The target was an acyl carrier protein from Actinomycetes, with this sequence: MMSAQSTTRQGPPGPDPDDRTDAVTRAEAEARILGEVTELLREVIGEEYVVDMEITMATSFNQDLELESIEFVALADRLRGRYGEAVDFVGLLADMDVDQVINMRVGEVVHFIVDSLPTLAPAGSA

The starting binder was an antibody Fv: VH: QVQLVQSGAEVKKPGASVKVSCKASGYTFLFYFINWMRQAPGQGLEWMGWILPINGSTKYADKFQGRVTFTLDTSISTAYMELSRLRSDDTAVYYCARSGIFPLNLDYWGQGTLVTVSS VL: DVVMTQSPLSLPVTLGQPASISCRSSQSLLHTERNNRLHWYLQKPGQSPQLLIYKASNRASGVPDRFSGSGSGTDFTLKISRVEAEDVGVYYCMQDITQVLTFGQGTKLEIK

This is the structural model for those sequences.
């Protein structure tokens, strides 16, 4: 006798299949990646400069963190080391116009990482 | 360390073009603007524009729009400035300098290239 | 374009004396609360310009502490506490508040 649980979907009451699970997954991925980017930022800048600062998706590298180019390059190198070659920051920056590059925010990096990693792909993956 | 090395001096006749090279080393070329400035004898510094190697975007000062072109060869970390329809008042030392994304300060400069325009 | 006006344009100084150079902009250079997009350069005779001060008050690497920058908004000052012979040259302020960079006219510092 096969298990009485051979039907595929016998878990808790089925959520709305189209939207809620994917949205929570995207938000969770963004929060995780934001935390990891923030950790690496603190290592690059030095903890004394950011220990009392809340870094969010809206935080500007230039305006809020006053990050200099050598520190941004160090951050990019560390992010590539953590997430692998799938995270291509040259490609990210090449698609930006000059104003976007100069005014880049932490959230744009977070979104790029989430979109570039297969296991963290956004809702719909399309 | 960071170094910008420019091509040698040039002598040109009015109406000709000149192309100055700027070879970069010691840093990640794609992530820094290359700016071009010039300085006529006994005069101040004049910004001509910039190029961003990562995407090829350019900005030209209005005075030079239509006469100057910035190009790159990223395989050898080299930027080029070409100035056409030369006039005698284009006689100057031409500089390249890099600037960061944050801020756009000109932290390292090439040695300069004298371009002399005379008949 | 943002107009940058330096004064004086010629600055004879006795060795060991202080020097002060003013730079005024036609619009505010304040990008954020403490981020003034104003930079200072020194061009020594026969040399390329070199960065001295960035963002109004930060000394570039290797710049002696006798150089200091101050000011905010539209009015900026470069000070040399005691002028040395090696400080001879032309000083330029430059702004990057816009994508169009502009320099002041230059201040020629000479030892008298």
């Amino acid at each position: 006798m096969m298990s009485a649980q051979s039907t595929t979907r016998q878990g808790p009451p089925g959520p709305d299949p189209d939207d809620r699970t994917d949205a929570v997954t995207r938000a969770e991925a963004e929060a995780r990646i934001l935390g990891e980017v923030t950790e690496l930022l603190r290592e690059v800048i030095g903890e004394e400069y950011v220990v009392d600062m809340e870094i969010t998706m809206a935080t500007s590298f230039n305006q809020d963190l006053e990050l200099e180019s050598i520190e941004f390059v160090a951050l990019a190198d560390r992010l590539r080391g953590r997430y692998g070659e799938a995270v291509d920051f040259v490609g990210l920056l090449a698609d930006m116009d000059v104003d976007q590059v100069i005014n880049m925010r932490v959230g744009e990096v977070v979104h790029f990482i989430v979109d570039s990693l297969p296991t963290l792909a956004p809702a719909g993956s399309a | 360390q960071v170094q910008l090395v420019q091509s040698g001096a040039e002598v040109k006749k009015p109406g000709a073009s000149v192309k100055v090279s700027c070879k970069a080393s010691g840093y990640t070329f794609l992530f820094y603007f290359i700016n071009w400035m010039r300085q006529a004898p006994g005069q101040g510094l004049e910004w001509m524009g910039w190029i961003l190697p990562i995407n090829g975007s350019t900005k030209y000062a209005d005075k030079f729009q239509g006469r100057v072109t910035f190009t790159l060869d990223t395989s050898i970390s080299t930027a080029y400035m070409e100035l056409s329809r030369l006039r005698s008042d284009d006689t100057a030392v031409y500089y390249c300098a890099r600037s960061g994304i944050f801020p756009l300060n000109l932290d390292y400069w090439g040695q300069g290239t004298l371009v002399t325009v005379s008949s | 374009d943002v107009v940058m006006t330096q004064s004086p344009l010629s600055l004879p100084v006795t060795l060991g004396q202080p020097a002060s150079i003013s730079c005024r902009s036609s619009q505010s250079l304040l990008h954020t609360e403490r981020n003034n997009r104003l930079h200072w350069y020194l061009q020594k005779p026969g040399q390329s310009p070199q960065l001295l001060i960035y963002k109004a008050s930060n000394r570039a690497s290797g710049v002696p502490d006798r150089f200091s920058g101050s000011g905010s908004g539209t009015d900026f000052t470069l000070k040399i506490s005691r002028v040395e012979a090696e400080d001879v040259g032309v000083y330029y302020c430059m702004q990057d508040i816009t994508q169009v960079l502009t320099f002041g006219q230059g201040t020629k510092l000479e030892i008298k």

Binder residues are marked HC or LC for the heavy or light chain, and unmarked residues belong to the target. Numbering runs sequentially along each chain and follows no antibody scheme.

The site had a hydrophobic side, where the helical residues V73, V90, L93, A94, V98, V101 and I102 met the three heavy-chain CDRs. Beside it lay a more polar stretch, from N62 and Q63 through a loop bearing E66, L67 and E68 to S69, which was approached by CDR-H3 and CDR-L1. All the structures and binding effects here were computed, and none was measured in an experiment.

The first variant carried LC R34F, at a CDR-L1 arginine that had no consistent contact with the target. Next to the running best, then the starting design, it was predicted to bind equally well. The phenylalanine found no lasting partner either, which probably explains why trading a charge for an aromatic ring mattered so little. The mutation was not kept.

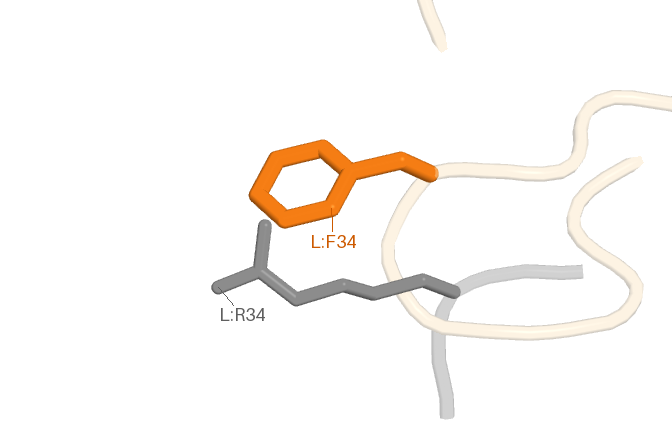
LC R34F, with no target residue near enough to draw; close-ups show the old side chain in gray, the new one in orange and target residues in blue. These views use one predicted model apiece and draw its polar contacts as dashes; the text follows the consensus of the predictions, so the two can differ.

HC Y32N and HC F102K came together. The CDR-H1 tyrosine had rested on S69, while the CDR-H3 phenylalanine lay against F61, N62, L67 and I102 and hydrogen-bonded to S69 through its backbone. Introducing the pair lowered the predicted affinity, and it was dropped. The complex could not be placed reliably. Putting a charge among largely nonpolar neighbours may have been costly, though the loss of the tyrosine could also have contributed.

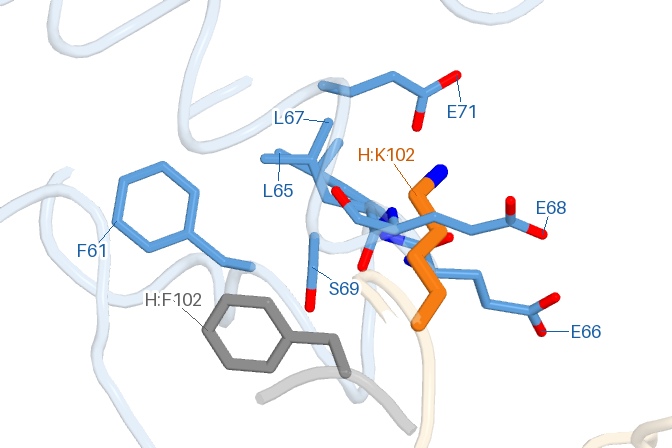
HC F102K, laid onto the earlier design's pose, with target F61, L67, E68, S69 and their neighbours.

HC F33N changed a CDR-H1 ring that covered V98 and I102, and HC I101L changed a CDR-H3 residue that touched V101 and made a backbone hydrogen bond to S69. With both in place, the binder was modelled as looser than the running best and was set aside. Its pose was too uncertain to read. Asparagine seems a poor partner for two aliphatic side chains, but its effect could not be separated from the leucine's.

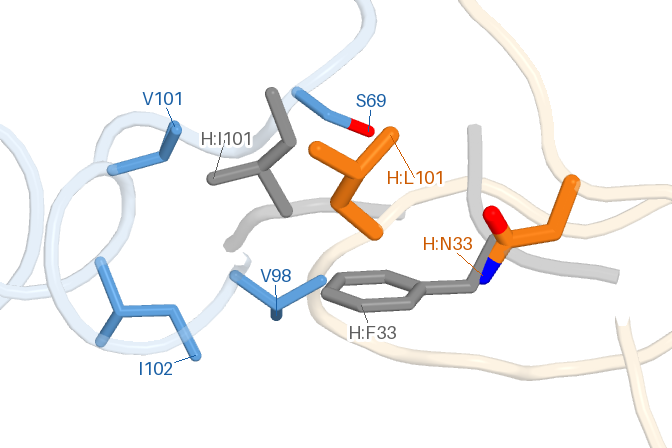
HC I101L and HC F33N with target S69, V98, V101 and I102.

HC Y32N was then paired with HC F102M, again replacing the ring on S69 and the ring against F61, N62, L67 and I102. This variant's expected affinity sank below the running best, so it too was dropped. No dependable geometry emerged. Since methionine is uncharged, a buried charge could not account for both losses at this pair of positions, and the simpler reading is that at least one of the two rings mattered.

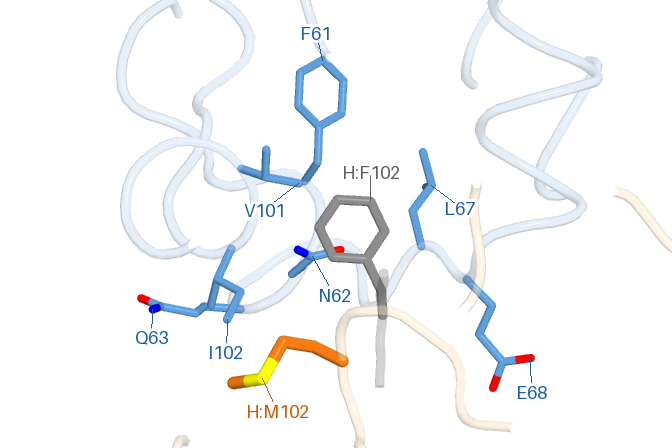
HC F102M with target F61, N62, Q63, L67, E68, V101 and I102.

The next variant combined HC F33V, at the ring over V98 and I102, with LC R34Y, at the arginine that lacked a regular partner. Its computed affinity fell relative to the running best, and neither mutation was retained. The binding mode was unresolved. The light-chain position had already tolerated an aromatic residue, so I suspect that valine was too short to cover the hydrophobic patch, although it was never tested alone.

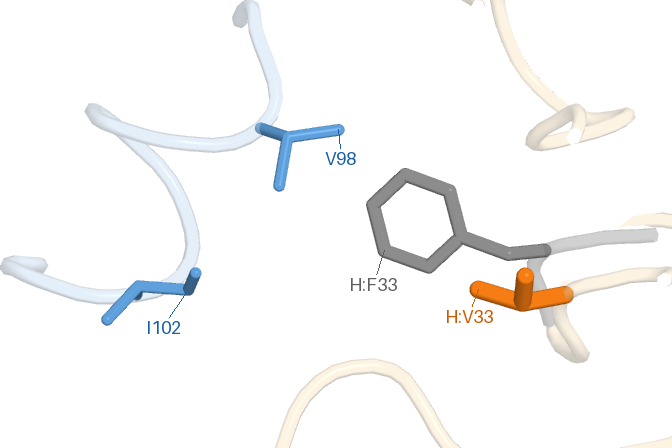
HC F33V with target V98 and I102.

HC S57E lengthened a CDR-H2 side chain that had only grazed V98. Relative to the running best, it was predicted to bind far better. The glutamate lay against V98 and hydrogen-bonded to its backbone, and HC F102 picked up V101. V98 sits at the start of a helix, where backbone NH groups lack their usual partners and the helix dipole favors a negative charge. Glutamate probably reached a spot that serine could not. This variant became the running best.

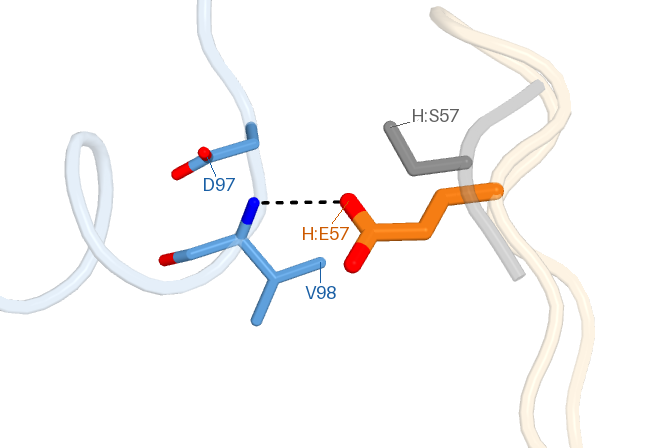
HC S57E with target D97 and V98.

On that background came LC H31F and LC Q99T. The CDR-L1 histidine had been brushing N62 and Q63, and the CDR-L3 glutamine had hydrogen-bonded to D99. Next to the running best, the variant bound better in the prediction, and both mutations were carried forward. The phenylalanine settled against N62 and Q63, while the threonine gave up the hydrogen bond and only skimmed V98 and I102. HC Y32 gained V73 and HC F102 gained F72, although HC F31 lost V90. A ring lying against two amide side chains is a plausible source of the gain, but the credit belongs to the pair.

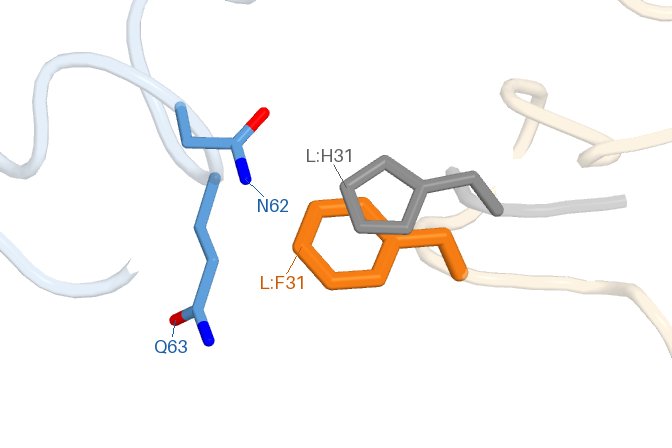
LC H31F with target N62 and Q63.

HC I101N put an amide in place of the isoleucine that touched V101 and bonded through its backbone to S69. Introducing it lowered the modelled affinity, so the isoleucine stayed. The backbone bond survived, but the V101 contact did not. HC F102 also lost L67 and a backbone hydrogen bond to S69, and LC R37 lost its bond to N62. New contacts from HC F31 to V90 and HC E57 to D97 evidently did not compensate. A nonpolar side chain here probably helped to seat CDR-H3.

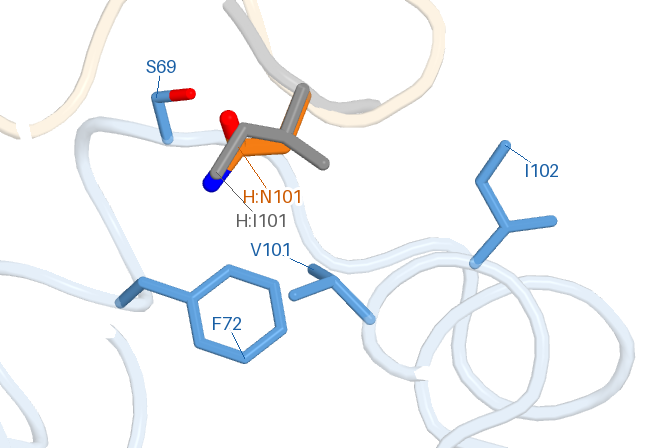
HC I101N with target S69, F72, V101 and I102.

HC W50Y altered the CDR-H2 tryptophan lying on V98, and HC G100R altered a CDR-H3 glycine just within reach of S69. The result was predicted to be a far looser binder than the running best and was discarded. There was no trustworthy pose to inspect. Arginine might have crowded the loop against the target despite the attraction of nearby E68, and tyrosine might have covered V98 less well than the larger indole.

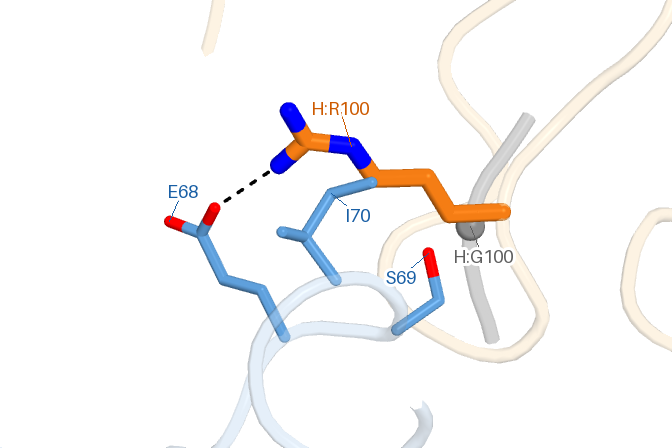
HC G100R with target E68, S69 and I70.

HC Y32L replaced the tyrosine that now spanned S69 and V73. The variant's expected affinity dropped below the running best, and the tyrosine was retained. Leucine touched I70 instead. HC L52 came off V98 and HC F102 came off F72, while HC F31 gained V90 and HC P103 gained E68. Hydrophobicity alone was apparently insufficient here, and the tyrosine's flat shape or longer reach may have fitted this end of the helix better.

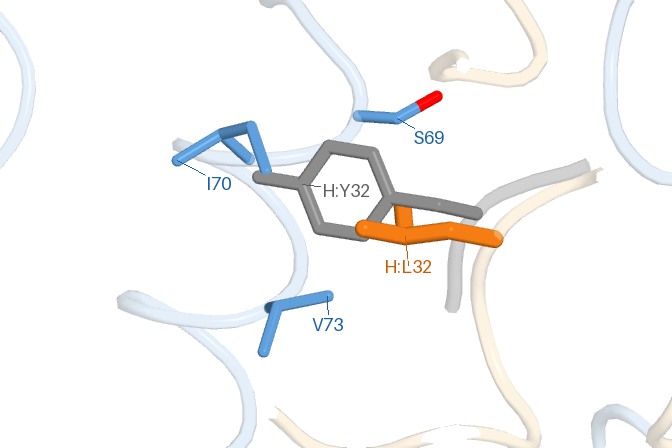
HC Y32L with target S69, I70 and V73.

HC I54V trimmed one carbon from the CDR-H2 residue resting on V90 and L93. For this variant, predicted affinity stayed level, and the running best was unchanged. Valine held both contacts. HC L30 reached V90, HC F31 reached F89 and V90, and HC Y32 let go of V73. A smaller beta-branched side chain seemed able to do the same job.

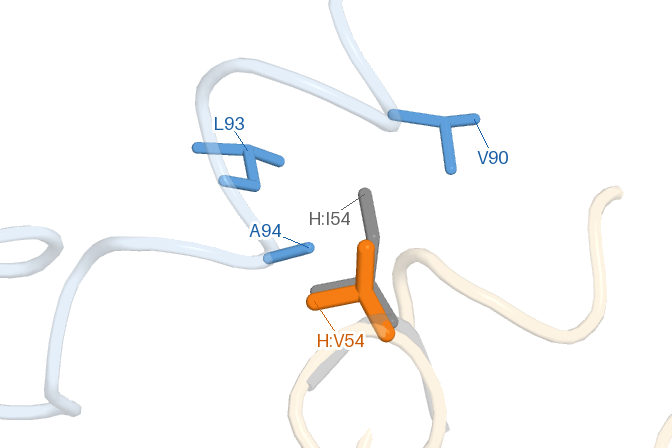
HC I54V with target V90, L93 and A94.

HC G100D and HC P103L both fell in CDR-H3, where the glycine had scarcely met S69 and the proline had no persistent contact. Relative to the running best, the pair was predicted to bind better, and both were carried forward. The aspartate lay against E68 and S69, while the leucine still had no regular partner. HC T28 gained V73, and HC F31 gained F72 and a backbone hydrogen bond to S69. HC Y32 lost V73, and HC F102 lost a backbone bond to S69.

The contacts do not fully explain this result, since aspartate close to E68 should be repelled. Glycine and proline both strongly influence backbone shape, so replacing them may have reseated the loop and its neighbours. Neither mutation was tested separately.

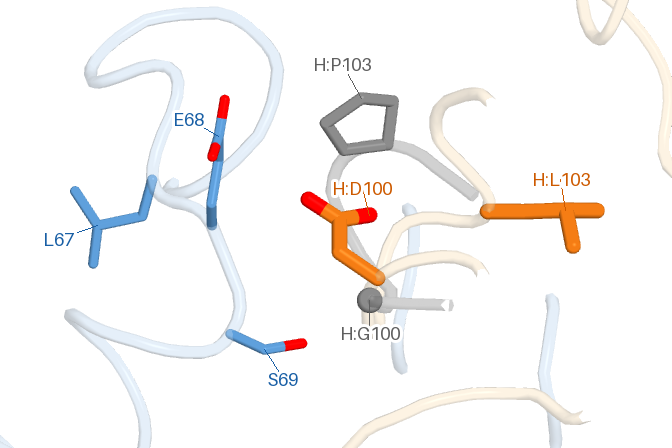
HC G100D and HC P103L with target L67, E68 and S69.

HC I54L and HC F102W changed the isoleucine on V90 and L93 and the phenylalanine now among N62, L67, V101 and I102. Next to the running best, this variant was computed to bind worse and was not adopted. Leucine kept both partners. Tryptophan spread over F61, N62, L67, E68, F72, I102 and M104 and hydrogen-bonded to the V101 backbone. HC D100 gained bonds to S69 and HC L30 reached V90, but HC L52 lost V98 and HC L104 lost E68. The broader contacts of the indole may have come with strain, or leucine's different branching may have been the cost.

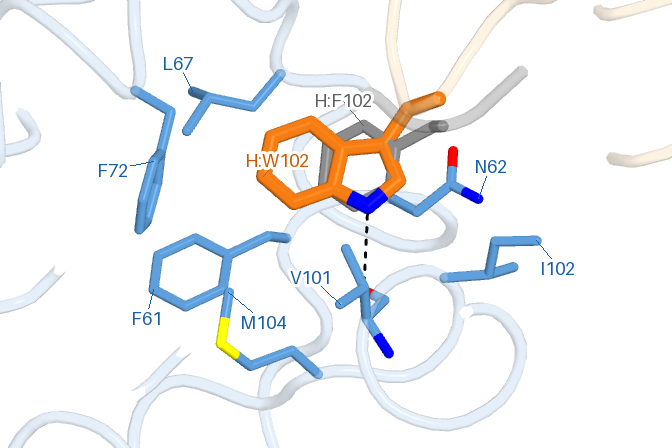
HC F102W with target F61, N62, L67, F72, V101, I102 and M104.

HC I54V returned on the newer background, where the isoleucine still sat on V90 and L93. Introducing it left the predicted affinity about where it was, and it was not kept. Valine again preserved both contacts, while HC L30 gained V90, LC N35 gained E66 and HC F31 lost F72. The same outcome on two backgrounds suggests that the extra carbon contributed little.

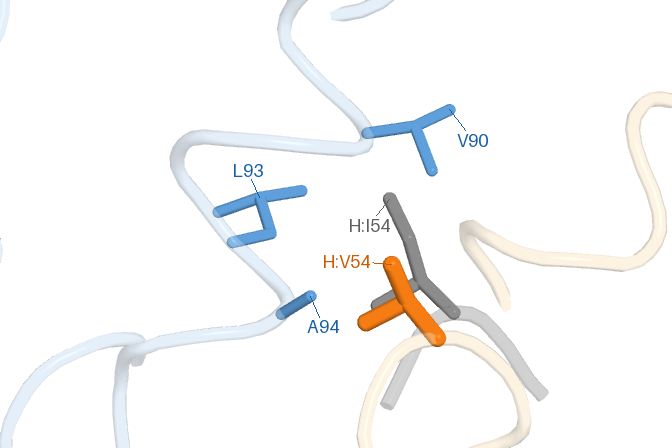
HC I54V on the newer background, with target V90, L93 and A94.

HC L104I moved the branch point of a CDR-H3 leucine that leaned on E68. The resulting binder was modelled as about as tight as the running best, which stayed in place. Isoleucine made no sustained contact, and HC D100 gained a hydrogen bond to the S69 backbone. Either the contact with E68 was worth little or the new bond offset its loss.

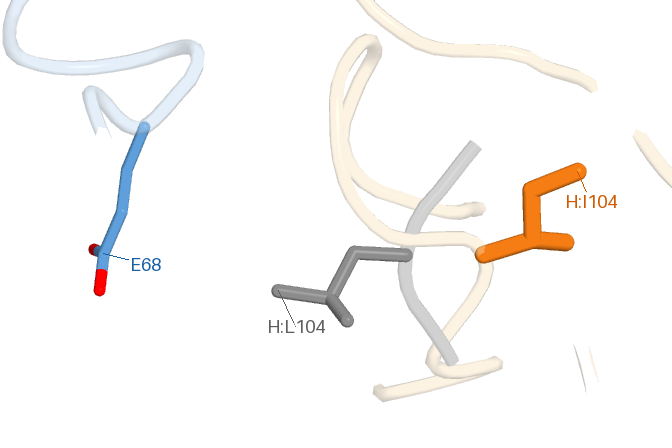
HC L104I with target E68.

HC I54Y and HC I101L replaced two isoleucines, the first on V90 and L93 and the second against S69, F72 and V101. The variant's expected affinity sank far below the running best, and it was rejected. Tyrosine left V90 and lay on L93 and V101. Leucine kept F72, V101 and the backbone bond to S69 but no longer pressed against that serine. HC F31 lost F72, HC L52 lost V98 and HC N55 lost A94, though HC L30 gained V90 and HC D100 bonded to S69. The bulky tyrosine may have displaced CDR-H2, but HC I101L had appeared in an earlier losing pair and could share the blame.

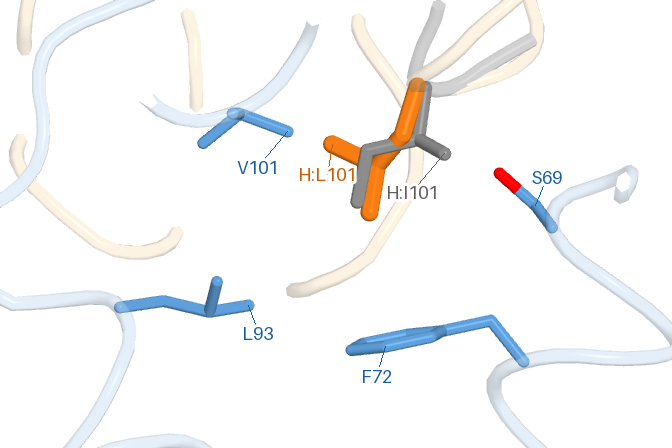
HC I101L with target S69, F72, L93 and V101.

LC T32L and LC R37T altered CDR-L1, where the threonine touched Q63 and the arginine lay at the fringe of N62. For this variant, predicted affinity fell, and the running best stood. Leucine maintained the Q63 contact, but the new threonine had no stable partner and LC F31 came away from N62. HC F102 took over E68 from HC L104, and HC D100 bonded to S69. The long arginine may have helped to hold the loop near N62, although the pairing leaves that uncertain.

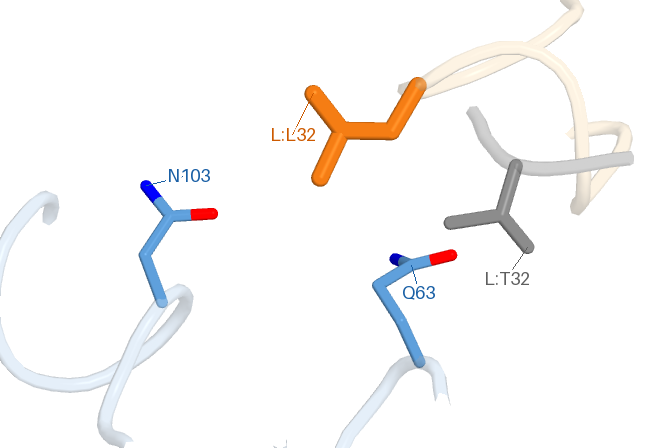
LC T32L, with the old binder laid onto the new pose, beside target Q63 and N103.

The best design overall carried HC S57E, HC G100D, HC P103L, LC H31F and LC Q99T. It was predicted to bind far better than the start, and its interface was modelled with confidence.

Its sequence was: VH: QVQLVQSGAEVKKPGASVKVSCKASGYTFLFYFINWMRQAPGQGLEWMGWILPINGETKYADKFQGRVTFTLDTSISTAYMELSRLRSDDTAVYYCARSDIFLLNLDYWGQGTLVTVSS VL: DVVMTQSPLSLPVTLGQPASISCRSSQSLLFTERNNRLHWYLQKPGQSPQLLIYKASNRASGVPDRFSGSGSGTDFTLKISRVEAEDVGVYYCMQDITTVLTFGQGTKLEIK

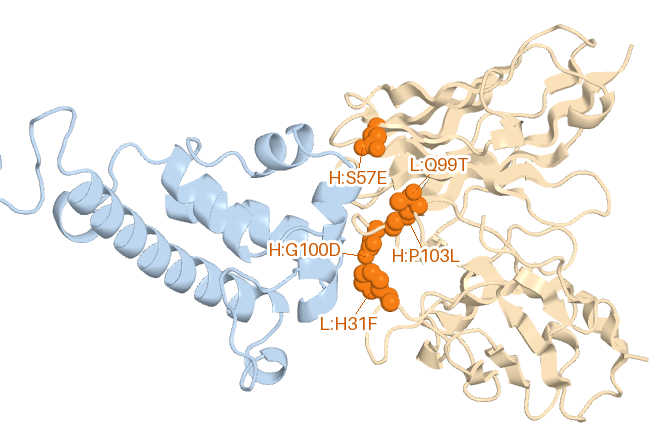
The whole final complex, with the target in pale blue, the binder in pale orange and the side chains that differ from the start as orange spheres.

Taken together, the predictions favored well-fitted nonpolar side chains over the target's helices. HC F31 covered F72, V73, V90 and L93, while HC F33, HC W50 and HC L52 surrounded V98. HC position 54 suited a compact, beta-branched isoleucine or valine on V90 and L93. Tyrosine was preferred at HC 32 beside S69, isoleucine at HC 101 against F72 and V101, and phenylalanine at HC 102 among N62, L67, V101 and I102.

Around that core, the clearest predicted gain came from a glutamate at HC 57 that reached the V98 backbone. Phenylalanine at LC 31 with threonine at LC 99, and aspartate at HC 100 with leucine at HC 103, were favored as pairs. LC T32 on Q63 and a salt bridge from LC K55 to E66 completed the polar edge.

The predictions argued against asparagine at HC 101 and leucine at HC 32. On the less certain evidence of paired mutations, they also discouraged shrinking the rings around V98, replacing HC F102, shortening LC R37, and putting bulky residues at HC 54 or HC 100. Added contacts alone were a poor guide, since several variants gained hydrogen bonds and still lost predicted affinity.